Interviewer: A single aspartate sits on a strand of this site, among tyrosines and isoleucines. It belongs to a putative small secreted protein from Abyssicoccus albus, possibly just one domain of it, and the binder is a nanobody.

The target sequence: MNKKWIIIGSTVLASLLLTRSVATFIDQEQNELHAFKALKKVKAEFSEYTDAYIIYKTEKESHLGVTQKIYTGEISTDSKRYLFKVNATTLEIISITEQ

The starting nanobody: QVQLVESGGGLVQAGGSLRLSCTASGYTGPADVMAWYRQAPGKERELVAAINPDGGTYYADSVKGRFTISRDNTKNTVSLQMDSLKPEDTAVYYCNAIFITRGRRMIGEFWGQGTQVTVSS

Folding the sequences together gives this model.
């Protein structure tokens, strides 16, 4: 069977069984999966949303003298747009701010 | 701005058929994954069927052999042919699309507003 599926974190979509690949390919997929887990945590704070995205490249942000890696993204409801930040190491939500 | 527009829901007798359609607009490339979910009153939203860009499909066990998912990448349209419908298939059906843009390093997920399917005895 030559079907391929994109594995998107904890989603119940049919699994894409990515065969073990070269290190660079595996690293890229792990980054995408980790970011998707962060997005899922943010989505859980909303009863309904129309769209959501996350930038899977982390940024560094200093807060009170502590530097941490973060994910940023946006989630939208019918009438409002929210910018979020998530700690990329702990997956704790740092902020969700209405735009 | 990506928008998903569903159509094709309605009231149908048990044993009947319906075809759902969903078109994604506001994006120039095809979605990476398109899917149908459903949610019955008092239940959690569940995945019904999914299709990836190369045509590979997934079906929930409860709909295998009765439902067929297909996509048209040139129109960014996903369809769900629902045959041999049962009262248990009654739900709001939601279109879902996931886009992965490697250049912007972004994963986006979008939902339609939902379309009601009611299967009567």

What kind of evidence do we have?

Designer: Every structure and every verdict on binding is a prediction from a modeled interface, with nothing measured. Numbering runs sequentially along each chain, with no antibody scheme. Each variant is compared with the working design, the best so far. Initially that is the starting nanobody, which the model cannot place reliably on the target.

Interviewer: What does N52Q do, in the nanobody's CDR2?

Designer: Computed binding stays about level. Glutamine offers the same amide on a longer arm, and the placement remains uncertain, so we keep the starting design.

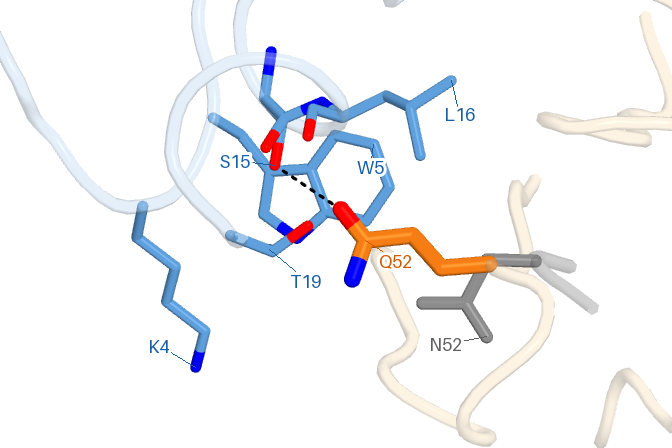
N52Q near target S15, L16 and T19, with the old side chain gray, the new one orange and target residues blue. Dashes in these pictures mark polar contacts in a single prediction; the description keeps to bonds found in a majority of the models.

Interviewer: And I98P with I107F, both in CDR3?

Designer: The pair ranks worse. Proline restricts the backbone and phenylalanine adds bulk, but without a dependable pose, no contact explains the drop.

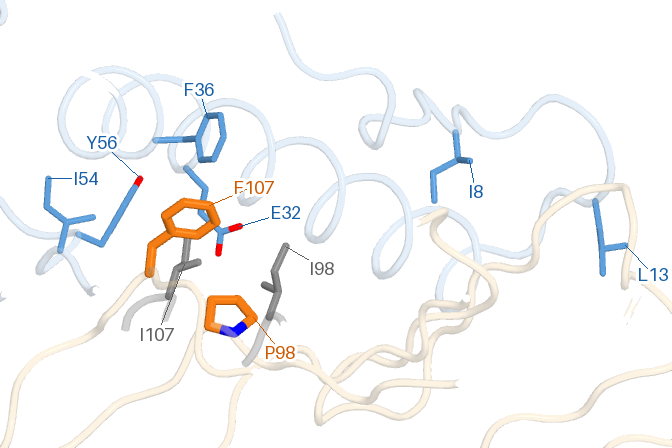
I98P and I107F with target E32, F36, I54 and Y56.

Interviewer: What about E109I, further along CDR3?

Designer: It is predicted to be harmful. An acid becomes a branched hydrocarbon, though the docking is still too uncertain to show why that matters.

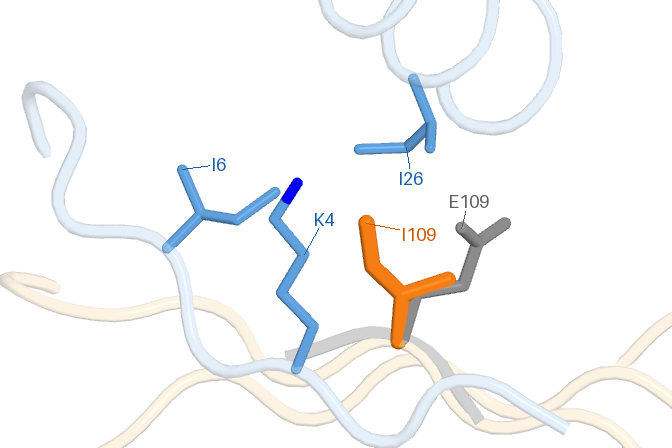
E109I with target K4, I6 and I26, the old binder laid onto the new pose.

Interviewer: What happens with its neighbor, F110R?

Designer: Computed binding goes up sharply, and this becomes the working design. A credible pose appears, with binder R110 resting against that target aspartate, D51, and forming a salt bridge. The charge pair plausibly helps settle CDR3 alongside the target's strand, where the two backbones hydrogen bond.

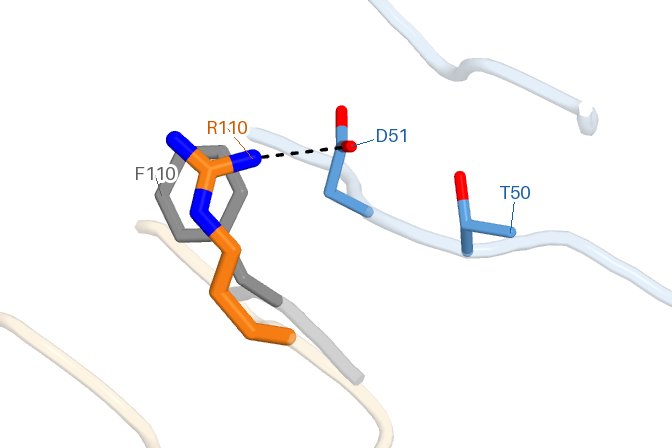
F110R beside target T50 and D51.

Interviewer: How do R102W and E109W fare together in CDR3?

Designer: They are predicted to bind far worse, and the pose becomes unreliable. In the working design, binder R102 makes a salt bridge with target E32. Binder E109 makes another with target K43, touches and hydrogen bonds to Y49, and pairs its backbone with A52. Tryptophans can supply neither charge, though we cannot divide the loss between them.

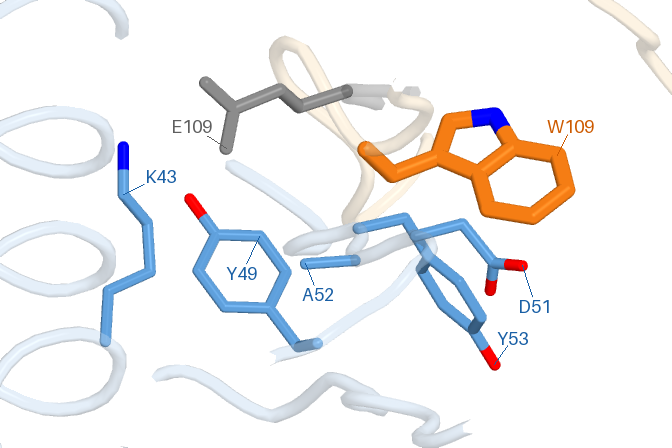
E109W with target K43, Y49 and A52, the variant laid onto the earlier pose.

Interviewer: And R102M alone?

Designer: That ranks worse. Methionine avoids the arginine's proximity to the like-charged target R20, but gives up the salt bridge and only grazes R20, Q28, E32 and Y56. Binder L47 gains contact with target V12, evidently without compensating. I infer that the attraction to E32 outweighs the repulsion.

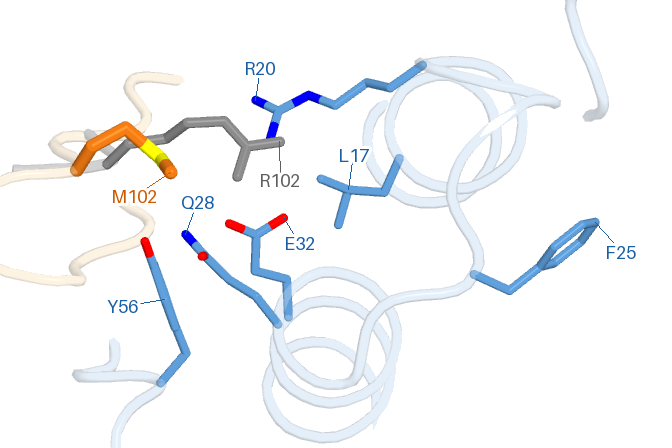
R102M among target R20, Q28, E32 and Y56.

Interviewer: What about the smaller R102S?

Designer: Computed binding goes down. Serine just brushes target Q28 and Y56. A long nonpolar residue and a short polar one both fall short, which suggests that this position needs positive charge within reach of E32.

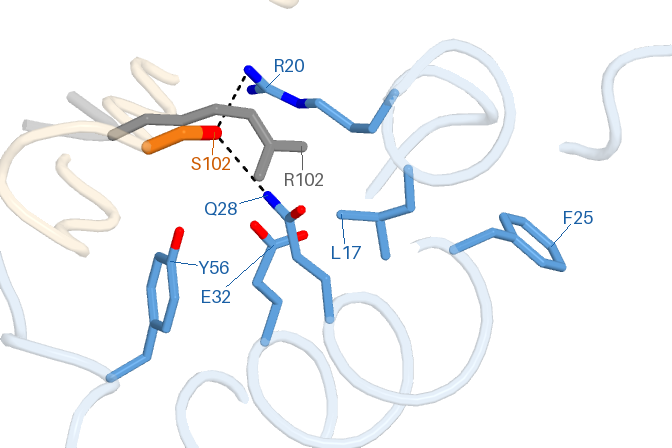
R102S with target Q28, E32 and Y56.

Interviewer: What do R105L and M106L do, in the middle of CDR3?

Designer: They are computed to be strongly unfavorable, and the model loses track of the docking. Binder R105 ordinarily lies against target Y56 and K57, with a backbone hydrogen bond to Y56, while M106 leans on target Y53. Branched leucines may fit less well than those long, flexible chains, but neither mutation is isolated here.

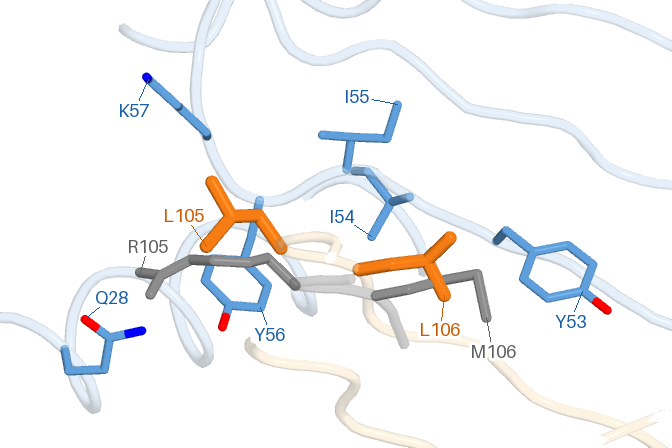
R105L and M106L along target Y53, I55, Y56 and K57.

Interviewer: How about D54S in CDR2 with E109T?

Designer: This variant ranks far worse and has no trustworthy placement. Binder D54 only skims target T19, whereas E109 holds K43 and Y49. Threonine is short and uncharged, so I suspect that mutation more, although the pairing prevents proof.

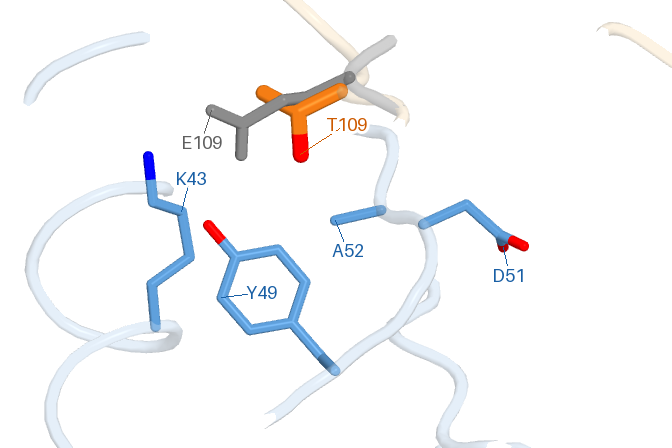
E109T with target K43, Y49 and A52, the variant laid onto the earlier pose.

Interviewer: And R105F with G108A, both in CDR3?

Designer: They are predicted to bind better, and both join the working design. Binder F105 keeps the backbone bond to target Y56 and the contacts with Y56 and K57. A ring may suit those surfaces, and it removes a positive charge beside the lysine. Binder A108, like the glycine, hardly meets target A52 and Y53, though it could stiffen the loop. The pose shifts, and binder M106 adds contact with target I55. The credit belongs to the pair.

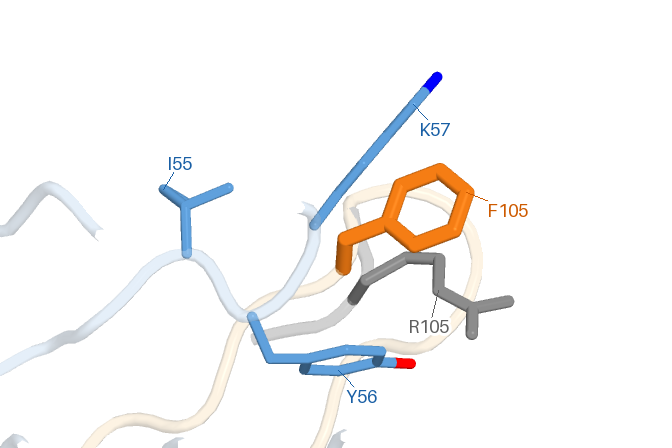
R105F with target I55, Y56 and K57, the old binder laid onto the new pose.

Interviewer: What comes of D32G in CDR1, combined with R110F?

Designer: Computed binding goes up, and both carry forward. Binder D32 has no stable contact, and the glycine only just reaches target F25. The restored F110 still rests on target D51, without a salt bridge. As the pose moves, binder N52 meets and hydrogen bonds to target S21, and binder P53 settles against F25. Removing the aspartate may let these loops approach the helix, but that is not isolated. The D51 salt bridge is evidently dispensable in this setting.

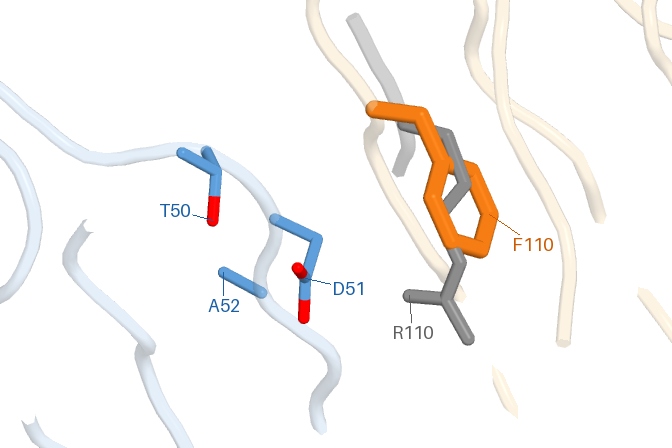
R110F beside target T50, D51 and A52.

Interviewer: What about Y58K in CDR2 with F105Y?

Designer: The combination is predicted to be harmless but no help, so the working design stands. Binder Y105 keeps the phenylalanine's contacts with target Y56 and K57. Binder K58 loses the tyrosine's faint touch on target R20, and a shift in pose separates binder N52 from S21. Either ring seems acceptable at 105, although opposing effects could be cancelling.

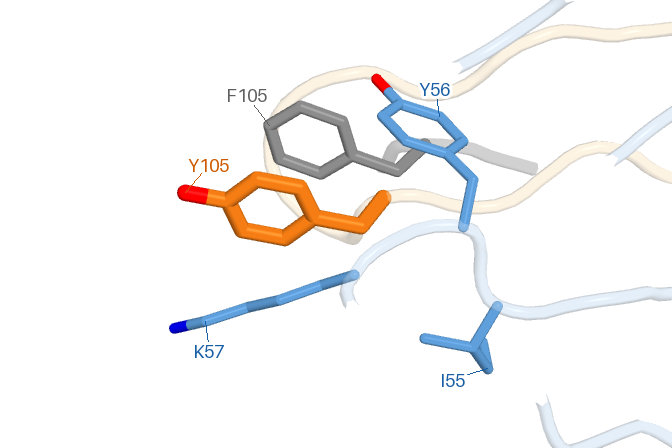
F105Y with target I55, Y56 and K57.

Interviewer: How does N52I do alongside I107V?

Designer: Computed binding falls steeply. Binder I52 cannot make the hydrogen bond to target S21 and lies against L16 and R20 instead. Binder I107 normally nestles among target E32, F36, I54 and Y56, with a backbone bond to I54. The shorter valine keeps that bond but loses the packing against F36 and I54.

The pose also moves. Binder P53 and I100 leave target F25, and binder R102 trades its packing against E32 for F25. New contacts from binder L47 and I98 to target V12 and L13 do not make up the difference. Either mutation could be responsible.

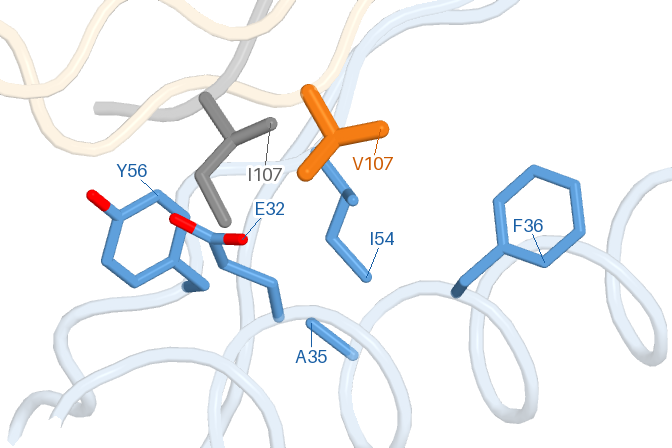
I107V among target E32, F36, I54 and Y56.

Interviewer: And E109L by itself?

Designer: It is predicted to be very harmful, leaving no convincing pose. Leucine is similar in size but can neither pair with target K43 nor hydrogen bond through its side chain to Y49. As a lone mutation, it is good evidence that the carboxylate anchors this end of CDR3.

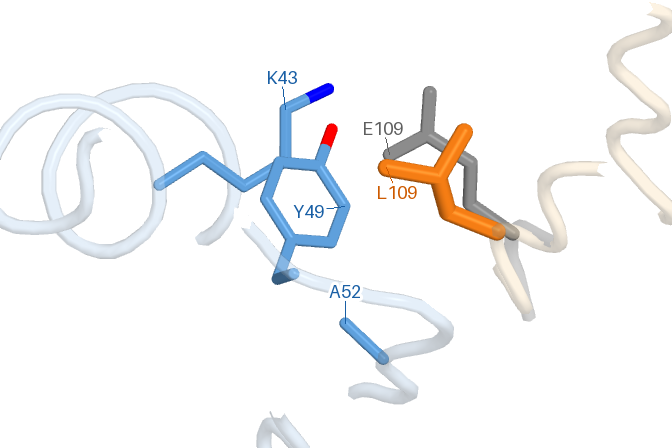
E109L with target K43, Y49 and A52, the variant laid onto the earlier pose.

Interviewer: What does G32Y do in CDR1?

Designer: It ranks worse. The tyrosine finds no lasting partner, and the glycine's light touch on target F25 disappears. The nanobody shifts, gaining contact between its A108 and target Y53, but N52 comes away from target S21 and P53 from F25. Those helix contacts are also missing with aspartate at 32, so having no side chain there may allow the closer approach.

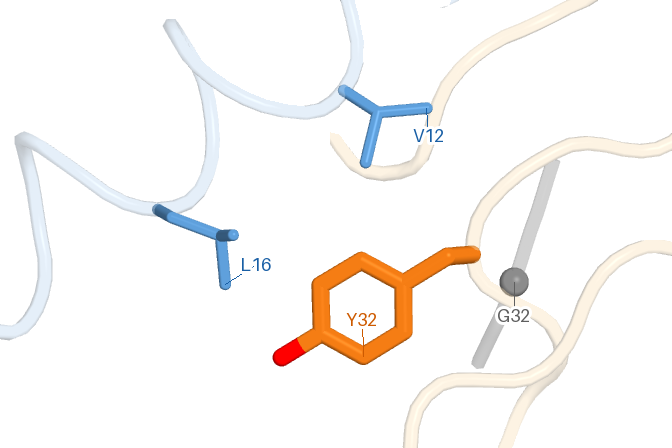
G32Y with target V12 and L16, the old binder laid onto the new pose.

Interviewer: What about P53F in CDR2 with I107L?

Designer: The variant is predicted to bind worse. Binder F53 fails to keep the proline's contact with target F25. Binder L107 retains F36, I54 and the backbone bond, but loses E32 and Y56. In the altered pose, binder A108 gains target Y53, while N52 loses S21 and I100 loses F25. Isoleucine seems to span its niche more fully than leucine or valine, though both come with a second mutation.

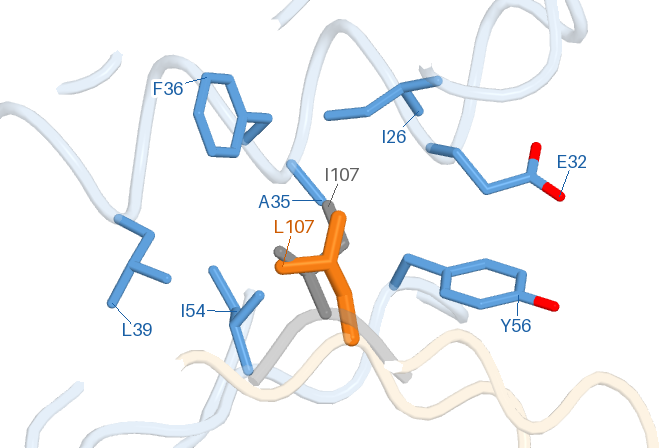
I107L among target E32, F36, I54 and Y56.

Interviewer: And I107R with E109D?

Designer: They rank far worse, and the docking becomes uncertain. Arginine brings charge to a largely hydrophobic niche by target F36 and I54. Aspartate keeps the negative charge at 109 but may be too short to reach both target K43 and Y49. Either could explain the result.

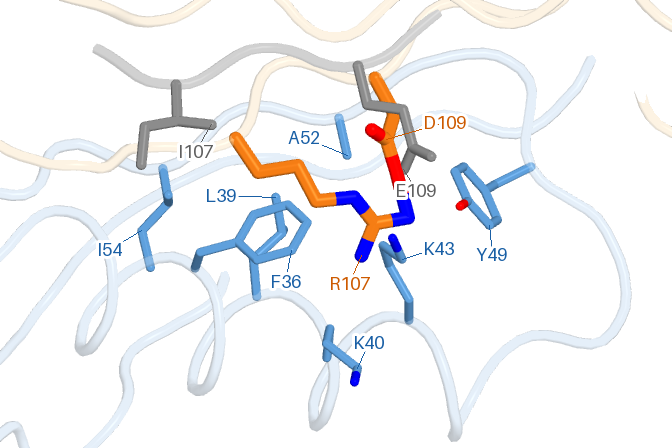
I107R and E109D with target F36, K43, Y49 and I54, the variant laid onto the earlier pose.

Interviewer: How does F105L fare?

Designer: It is computed to be unfavorable. Leucine keeps the backbone bond to target Y56 and still meets Y56 and K57, and binder A108 even gains target Y53. The contacts therefore do not explain the drop, though a flat ring may cover that surface better.

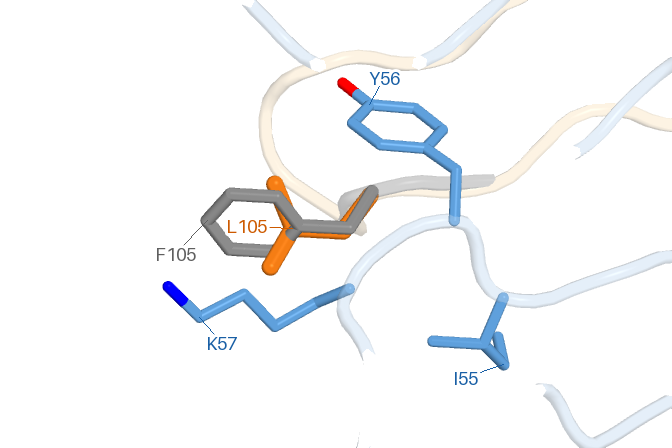
F105L with target I55, Y56 and K57.

Interviewer: And M106I, next door?

Designer: Computed binding is about unchanged, so methionine stays. It lies across target Y53 and I55, whereas isoleucine only brushes the stretch from Y53 to Y56. That close packing appears to contribute little.

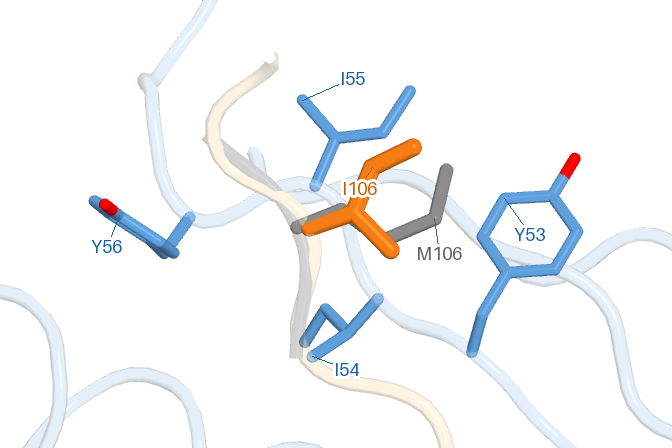
M106I along target Y53, I54, I55 and Y56.

Interviewer: Which design is best overall?

Designer: The one carrying D32G, R105F and G108A, with position 110 back at its original phenylalanine. It is predicted to bind far better than the start, with a confidently modeled interface.

Its sequence: QVQLVESGGGLVQAGGSLRLSCTASGYTGPAGVMAWYRQAPGKERELVAAINPDGGTYYADSVKGRFTISRDNTKNTVSLQMDSLKPEDTAVYYCNAIFITRGRFMIAEFWGQGTQVTVSS

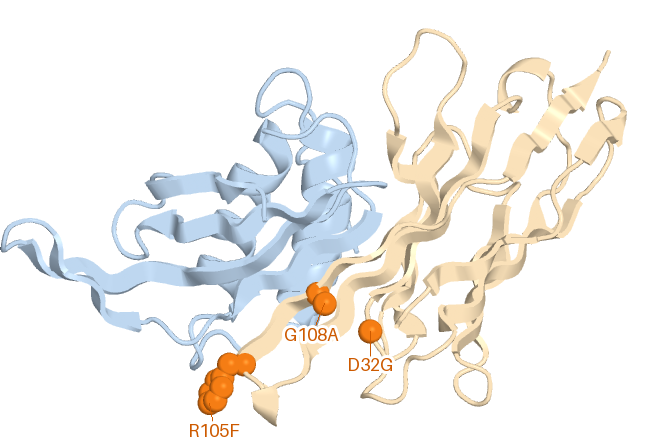
The final complex, with the target pale blue, the binder pale orange and side chains that differ from the start as orange spheres.

Interviewer: So what does this target want from a binder?

Designer: The predictions favor a CDR3 that runs along the target's strand, with backbone bonds from binder 105, 107 and 109 to target Y56, I54 and A52. Framework W111 extends that pairing to target T50 and also engages Y49. The best supported side chains are glutamate at 109, for target K43 and Y49, and arginine at 102, for target E32. An aromatic ring is preferred at 105, and isoleucine appears to suit 107, between target F36, I54 and Y56. Position 106 accepts methionine or isoleucine, and 110 can meet target D51 with either arginine or phenylalanine, depending on the background.

On the helical side, the predictions favor glycine at binder 32, with N52 hydrogen bonding to target S21. Binder V33, P53 and I100 gather around target F25, and binder I98 meets F36. They disfavor removing the charge at 102 or 109, adding bulk at 32 and putting leucine at 105. Less certainly, they also argue against shortening the acid at 109 or replacing N52, P53 or I107.